# Side-chain chemistry in a minibinder against steroid delta-isomerase

The site on steroid delta-isomerase from Mycobacteriales poses a problem of mixed chemistry. Acidic side chains and an arginine lie among aromatic and small aliphatic groups, so a binder must cover nonpolar surface while accommodating charges that are costly to remove from water. All structures and outcomes here are computed rather than measured, and real binding may differ.

Target sequence: MPSAEEIKKIVESYVDLVANGTPEQVADLYAADATVEDPIGADIRNTRESLIEFYGVIAAMDKVTSELHWSKIAGDTAVFEFTLITEAGGSAFKITPVDIMVFDNDGKIKTMRAVWSAEDLQTL

Starting 80-residue minibinder: GPYSGKTDEELEAIFEEVVAEVEKEFPGVRLDKIVLDRLKGLSILAIDDAAKKGNPNAVEDFKKLLRVVLRKMLARKAAQ

Here is the predicted structure of the unmutated complex.
Amino acid sequence: MPSAEEIKKIVESYVDLVANGTPEQVADLYAADATVEDPIGADIRNTRESLIEFYGVIAAMDKVTSELHWSKIAGDTAVFEFTLITEAGGSAFKITPVDIMVFDNDGKIKTMRAVWSAEDLQTL
Amino acid sequence: GPYSGKTDEELEAIFEEVVAEVEKEFPGVRLDKIVLDRLKGLSILAIDDAAKKGNPNAVEDFKKLLRVVLRKMLARKAAQ
């Protein structure tokens, strides 16, 4: 099991890579059998292809910025809040979800569940 | 929703039309259905919020954005 400090660095890398990396780099943080529920109640993403395509939505934007606000680490679990601002086609959007990640012994994300609802998505 | 003057079903149909339009530019290349369904849900939320904030062109502005995003995603997939 990675240490709390190691998990914190992985969380920081995730938030940075979502905005500044490739969809493949983000997908590489996940275990091969990982599941993503984003938001809570949506259909589960459970393949590398679907993860790459999902993060590809963000990567298709003209400009993306991200900011990690806080994280809490306990055992194999991280809970953190970050803001994502995306711009494309003259439009801009802001969302500030709270993510829950469970890590495996190799430091890969095994499950990710994003907590947000309709009022959390803002057009700018 | 109430601010755009369109039901969710009407907005979903608009989303599907834009997807079909852009897919014609990339024969044989398709995006994952779960990703498209997520993007459809996000599209409805974004349109409704823009309309609520007083954008009378919320639907048409979002369609322009959606074309940009879909073209880049499909082009990326076609290159793989």
């Amino acid at each position: 099991m990675p240490s709390a400090e190691e998990i914190k660095k992985i969380v920081e890398s995730y938030v940075d890579l979502v905005a500044n990396g490739t969809p493949e780099q983000v997908a590489d943080l996940y275990a091969a059998d990982a599941t993503v529920e984003d938001p809570i109640g949506a259909d589960i993403r459970n393949t590398r292809e679907s993860l790459i395509e999902f993060y590809g939505v963000i990567a298709a934007m003209d400009k993306v910025t991200s900011e990690l606000h806080w994280s809490k680490i306990a055992g194999d679990t991280a809970v953190f809040e970050f803001t994502l601002i995306t711009e494309a086609g003259g439009s801009a959007f802001k969302i500030t979800p709270v993510d829950i990640m469970v890590f495996d012994n190799d430091g890969k994300i095994k499950t990710m569940r994003a907590v947000w609802s309709a009022e959390d998505l803002q057009t700018l | 929703g109430p601010y755009s003057g369109k039901t969710d079903e009407e907005l979903e149909a608009i989303f599907e039309e834009v997807v079909a339009e852009v897919e014609k530019e990339f024969p044989g290349v398709r995006l994952d259905k779960i990703v498209l369904d997520r993007l459809k849900g996000l599209s409805i939320l974004a349109i409704d919020d823009a309309a609520k904030k007083g954008n009378p062109n919320a639907v048409e502005d979002f369609k322009k954005l959606l074309r940009v995003v879909l073209r880049k995603m499909l082009a990326r997939k076609a290159a793989q």

Each trial makes one binder mutation in the current lead, the best design up to that point.

## Trial 1: L65V

Binder Leu65, in helix 3, rests against target Ala88 and Phe93. With L65V, predicted binding rises sharply, and the variant becomes the current lead. Valine keeps the same partners, while binder Leu39 gains contact with target Val57. The shorter side chain may let the binder settle closer.

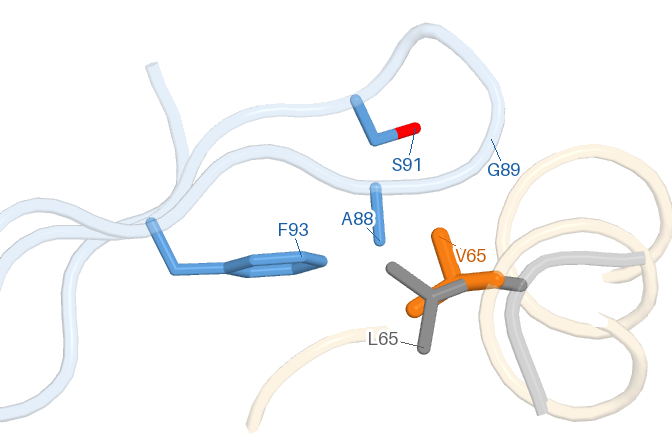
L65V beside target Ala88 and Phe93, with the old side chain gray, the new one orange and target residues blue. Throughout, dashed lines are the polar contacts of just the one model drawn; the text counts only contacts that most of the models share.

## Trial 2: D61K

Binder Asp61, in helix 3, only grazes target Ser91. D61K and the current lead tie in predicted binding, so aspartate stays. Lysine is equally peripheral, suggesting that charge matters little here. The contact between binder Leu39 and target Val57 disappears at no evident cost.

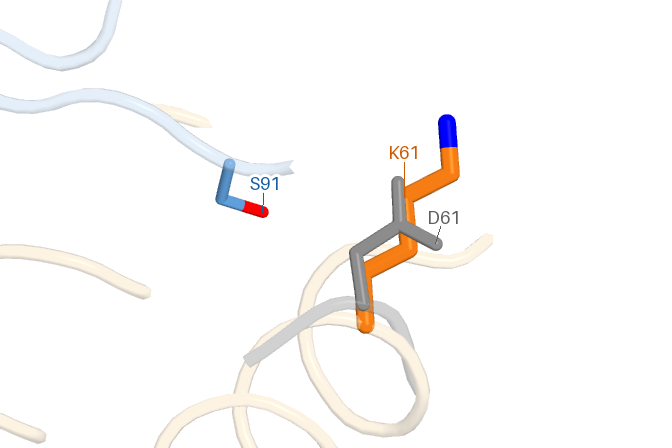
D61K near target Ser91.

## Trial 3: K53T

Binder Lys53, in helix 2, hydrogen-bonds to the backbone of target Thr123. K53T is expected to make the binder hold less tightly and is dropped. Threonine loses the bond and only brushes Thr123, probably because it lacks lysine's reach.

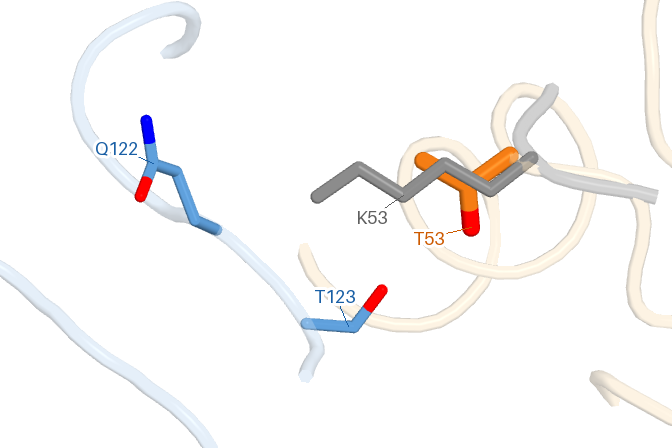
K53T with target Gln122 and Thr123.

## Trial 4: V35T

Binder Val35, in helix 2, lies against target Glu53. Computed binding goes up greatly with V35T, which is carried forward. Threonine hydrogen-bonds to target Arg45 and Glu53, and binder Leu31, Asp32 and Met73 gain packing against Glu53. Exchanging a methyl for a hydroxyl plausibly satisfies the charged neighbors while preserving valine's compact shape.

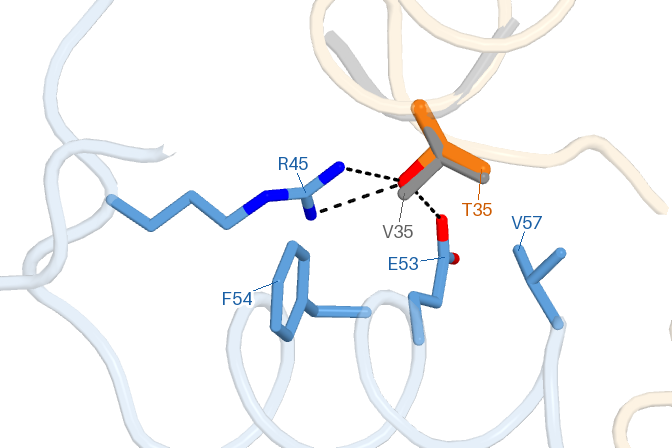
V35T among target Arg45, Glu53, Phe54 and Val57.

## Trial 5: D49M

Binder Asp49, in helix 2, hydrogen-bonds to the backbone and side chain of target Thr123. Against D49M, the current lead has a large advantage in predicted binding and is retained. Methionine meets target Leu121 instead, and binder Ala50 loses contact with Thr123. The new nonpolar contact apparently cannot replace the carboxylate's hydrogen bonds.

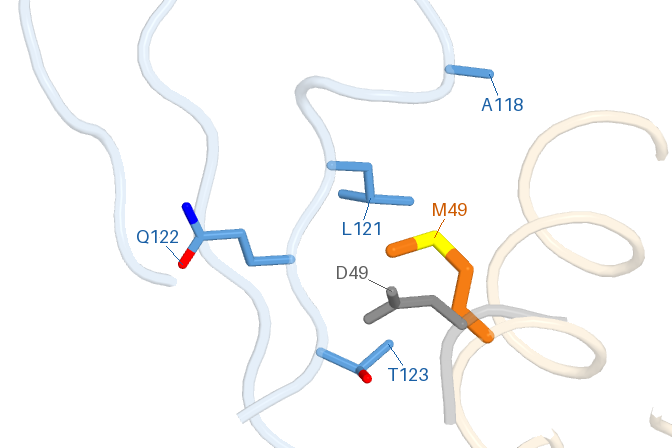
D49M with target Ala118, Leu121, Gln122 and Thr123.

## Trial 6: K72L

Binder Lys72, in helix 3, leans on target Ala60. K72L leaves the binder with far weaker modelled affinity and is discarded. The variant cannot be placed reliably, so its contacts offer no explanation. In the starting design, lysine also bonds to the Ala60 backbone and pairs with target Asp62, polar roles that a leucine side chain cannot fill.

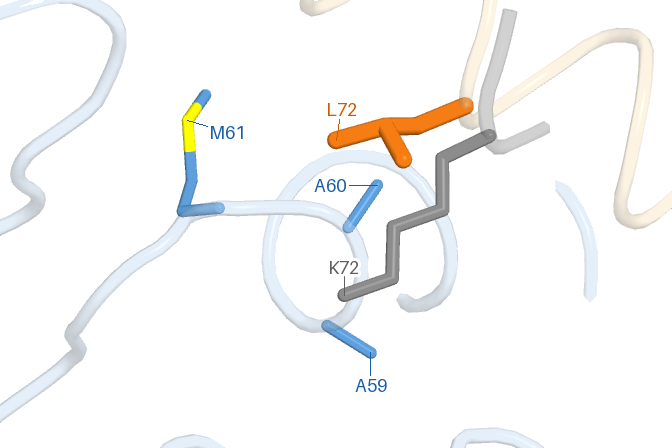
K72L beside target Ala59, Ala60 and Met61.

## Trial 7: V68L

Binder Val68, in helix 3, skims target Ala60, Asp62, Ala88 and Gly89. Predicted binding is flat for V68L, and valine remains. Leucine makes only glancing contact with Ala88 and Gly89, so the added bulk probably buries little surface.

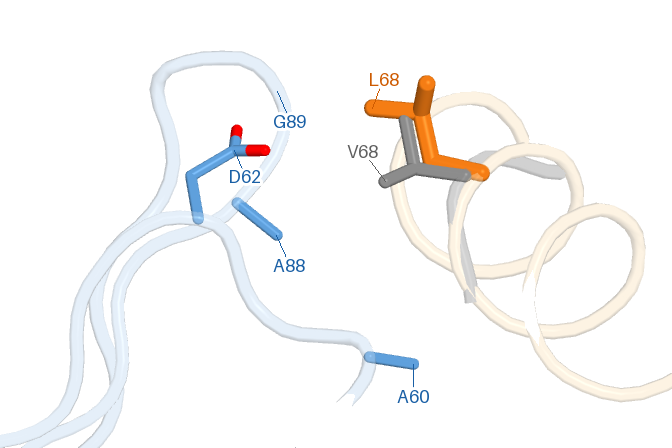
V68L with target Ala60, Asp62, Ala88 and Gly89.

## Trial 8: T35N

Binder Thr35 hydrogen-bonds to target Arg45 and Glu53. Between T35N and the current lead, computed binding favors the lead, so threonine is kept. Asparagine bonds to the same partners, but binder Met73 loses contact with Glu53 and binder Arg38 sits near the like charge of Arg45. Polarity alone seems insufficient, and threonine's shape may also count.

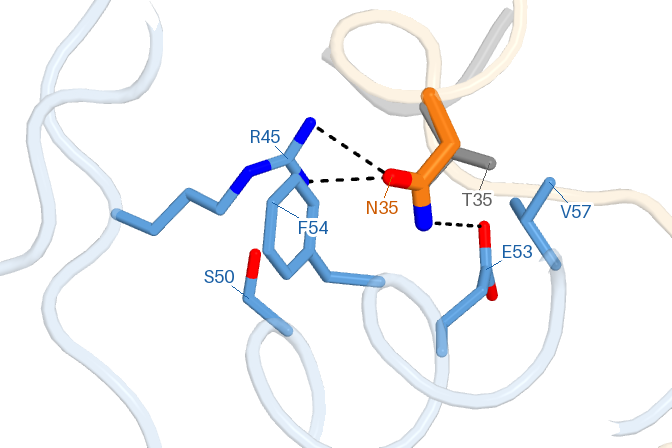
T35N among target Arg45, Ser50, Glu53, Phe54 and Val57.

## Trial 9: L31K

Binder Leu31, in the loop before helix 2, presses against target Glu53. L31K is predicted to loosen the binder's grip greatly and is not adopted. Despite its complementary charge, lysine finds no stable partner, and Glu53 loses its hydrogen bonds to binder Thr35 and the Asp32 backbone. Leucine may hold the loop in position for those bonds.

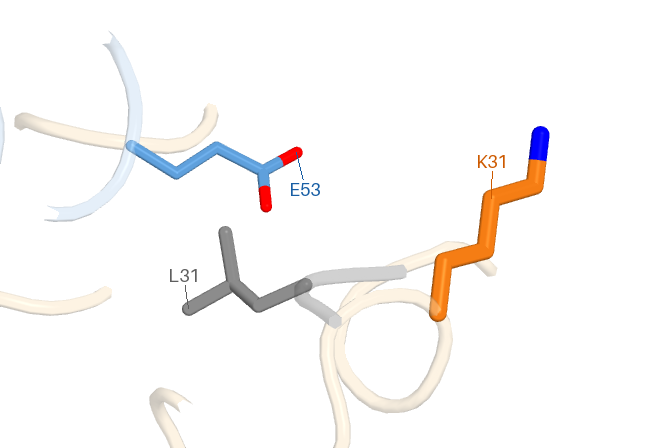
L31K near target Glu53.

## Trial 10: D32L

Binder Asp32, in the same loop, forms a salt bridge with target Arg45 and a hydrogen bond with target Ser50. Its backbone bonds to target Glu53, whose negative charge lies close to its own. Predicted binding increases with D32L, and the mutation joins the current lead.

Leucine keeps the backbone bond and lies along target Glu49, Ser50 and Glu53. Added packing and relief of repulsion probably outweigh the lost polar bonds, even though binder Leu42 also loses contact with target Trp116.

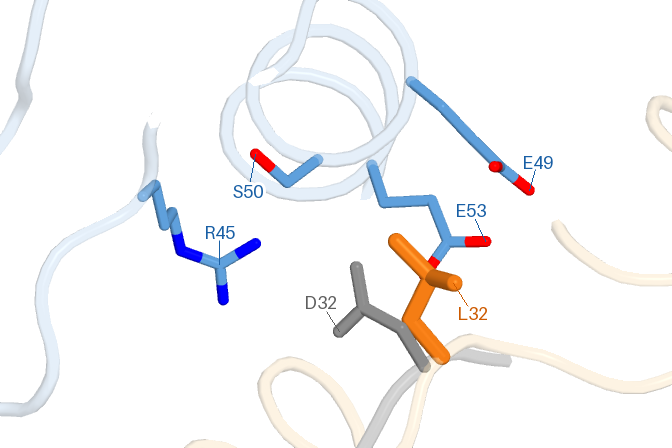
D32L with target Arg45, Glu49, Ser50 and Glu53.

## Trial 11: K64S

Binder Lys64, in helix 3, has only marginal contact with target Gly89. K64S draws level with the current lead in modelled binding and is set aside. Serine is just as marginal, consistent with a position that contributes little.

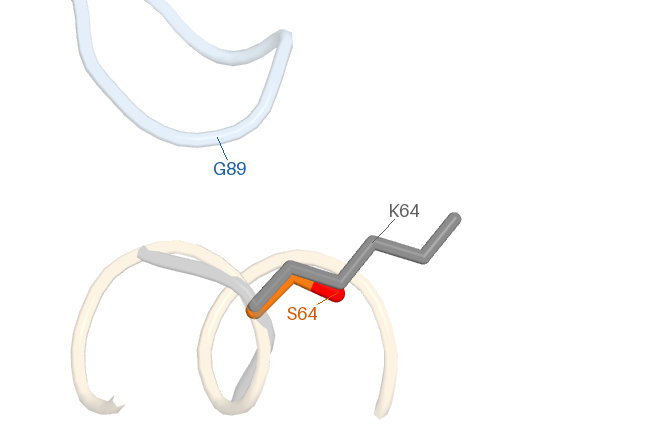
K64S near target Gly89.

## Trial 12: I34D

Binder Ile34, in helix 2, sits against target Asp43 and Arg45. I34D is expected to make the binder neither tighter nor looser, so isoleucine stays. Aspartate gains a salt bridge and a backbone hydrogen bond to Arg45 and bonds to target Ser50, but binder Thr35 loses its bond to Arg45. The gains and the loss may cancel.

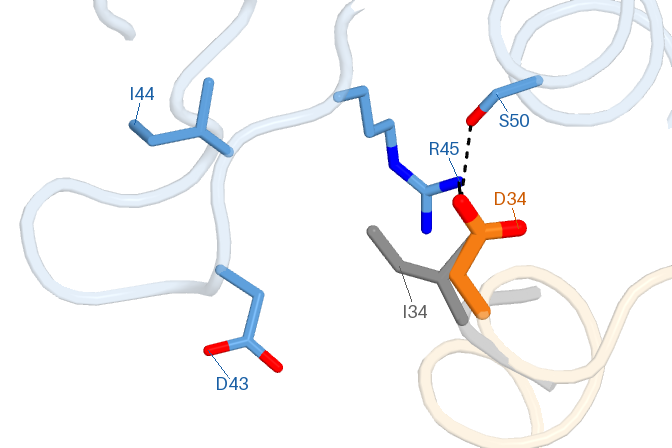
I34D beside target Asp43, Ile44, Arg45 and Ser50.

## Trial 13: L31A

Binder Leu31 contacts target Glu53 from the loop, now alongside binder Leu32. Computed binding falls steeply with L31A, which is rejected. Alanine makes no lasting contact, and Leu32 loses its backbone bond to Glu53 and its packing against target Glu49 and Ser50. Together with L31K, this suggests that nonpolar bulk here organizes the loop.

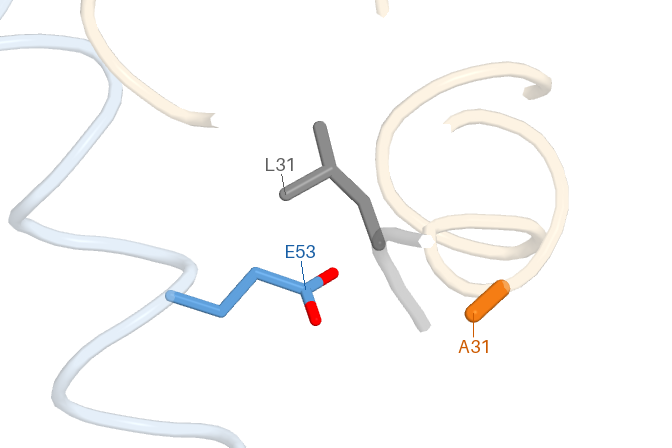
L31A near target Glu53.

## Trial 14: Q80H

Binder Gln80, at the C-terminus, scarcely reaches target Glu24. Neither Q80H nor the current lead has the edge in predicted binding, and glutamine is retained. Histidine has no persistent target contact, so the chain end probably adds little with either residue.

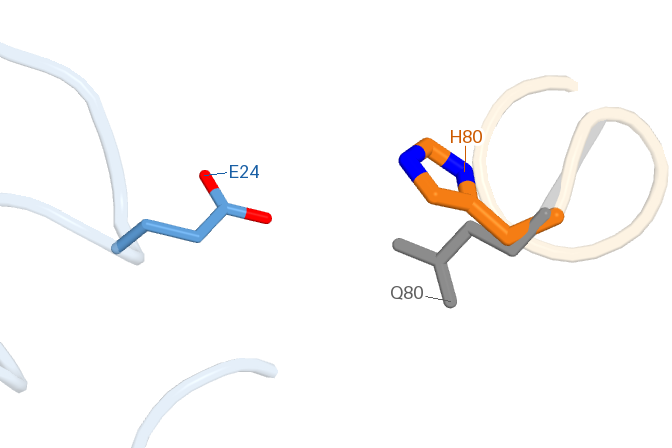
Q80H near target Glu24.

## Trial 15: I34E

Binder Ile34 still rests on target Asp43 and Arg45. I34E leaves expected affinity essentially unchanged and is not kept. Glutamate contacts Arg45, bonds to it through the backbone and hydrogen-bonds to target Ser50, while binder Thr35 again loses its bond to Arg45. Both acids appear to trade interactions without net benefit.

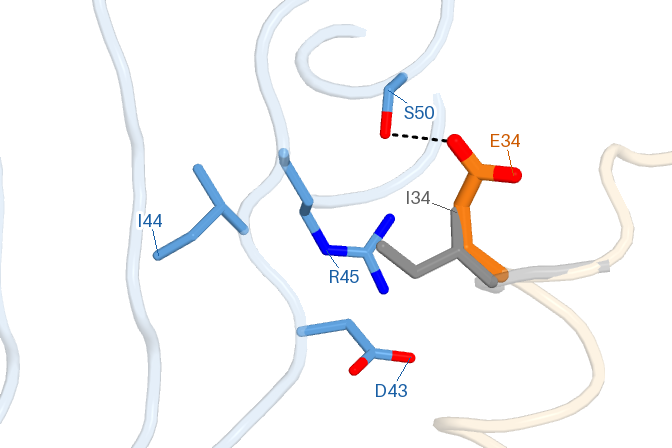
I34E beside target Asp43, Ile44, Arg45 and Ser50.

## Trial 16: V68Y

Binder Val68 lies at the fringe of target Ala60, Asp62, Ala88 and Gly89. Predicted binding holds steady with V68Y, and the current lead stands. Tyrosine contacts Ala88 and hydrogen-bonds to Asp62, but binder Lys72 loses its salt bridge to that aspartate. Competition for the same partner may explain the tie.

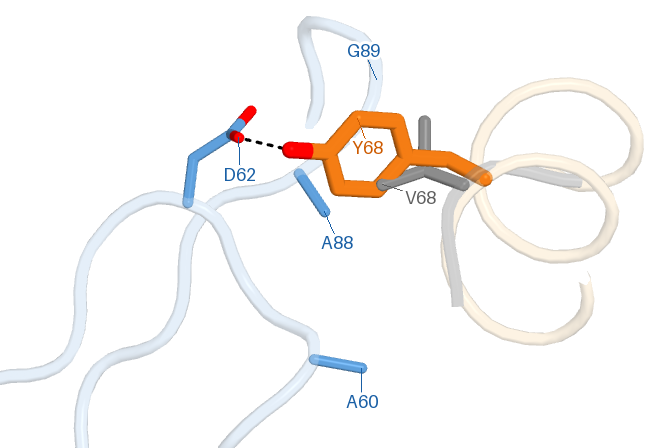
V68Y with target Ala60, Asp62, Ala88 and Gly89.

## Final design

The best design overall is the variant from trial 10, which carries L65V, V35T and D32L. Its predicted binding is far better than that of the start, and its interface is modelled with confidence.

Final sequence: GPYSGKTDEELEAIFEEVVAEVEKEFPGVRLLKITLDRLKGLSILAIDDAAKKGNPNAVEDFKKVLRVVLRKMLARKAAQ

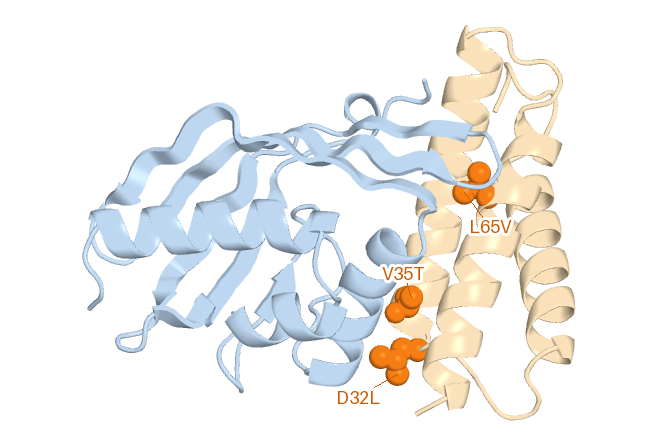
The final complex, with the target pale blue, the binder pale orange and the side chains from L65V, V35T and D32L as orange spheres.

## What the target wants from a binder

Around target Glu53 and Arg45, the predictions favor nonpolar bulk beside a compact polar group: leucines at binder positions 31 and 32, and threonine at 35. Against target Ala88 and Phe93, they prefer valine to leucine at binder position 65.

They also favor keeping the polar anchors, with binder Asp49 and Lys53 bonding to target Thr123, and binder Lys72 engaging target Ala60 and Asp62. Other modelled contacts remain untested, including binder Leu45 on target Trp116, binder Phe62 on target Phe93, and the salt bridges of binder Arg76 and Lys77 to target glutamates.

The substitutions tried at binder positions 34, 61, 64, 68 and 80 make little predicted difference, even when they add bonds. The predictions argue against lysine or alanine at binder position 31, aspartate at 32, valine or asparagine at 35, shortening Lys53, and exchanging Asp49 or Lys72 for a nonpolar side chain.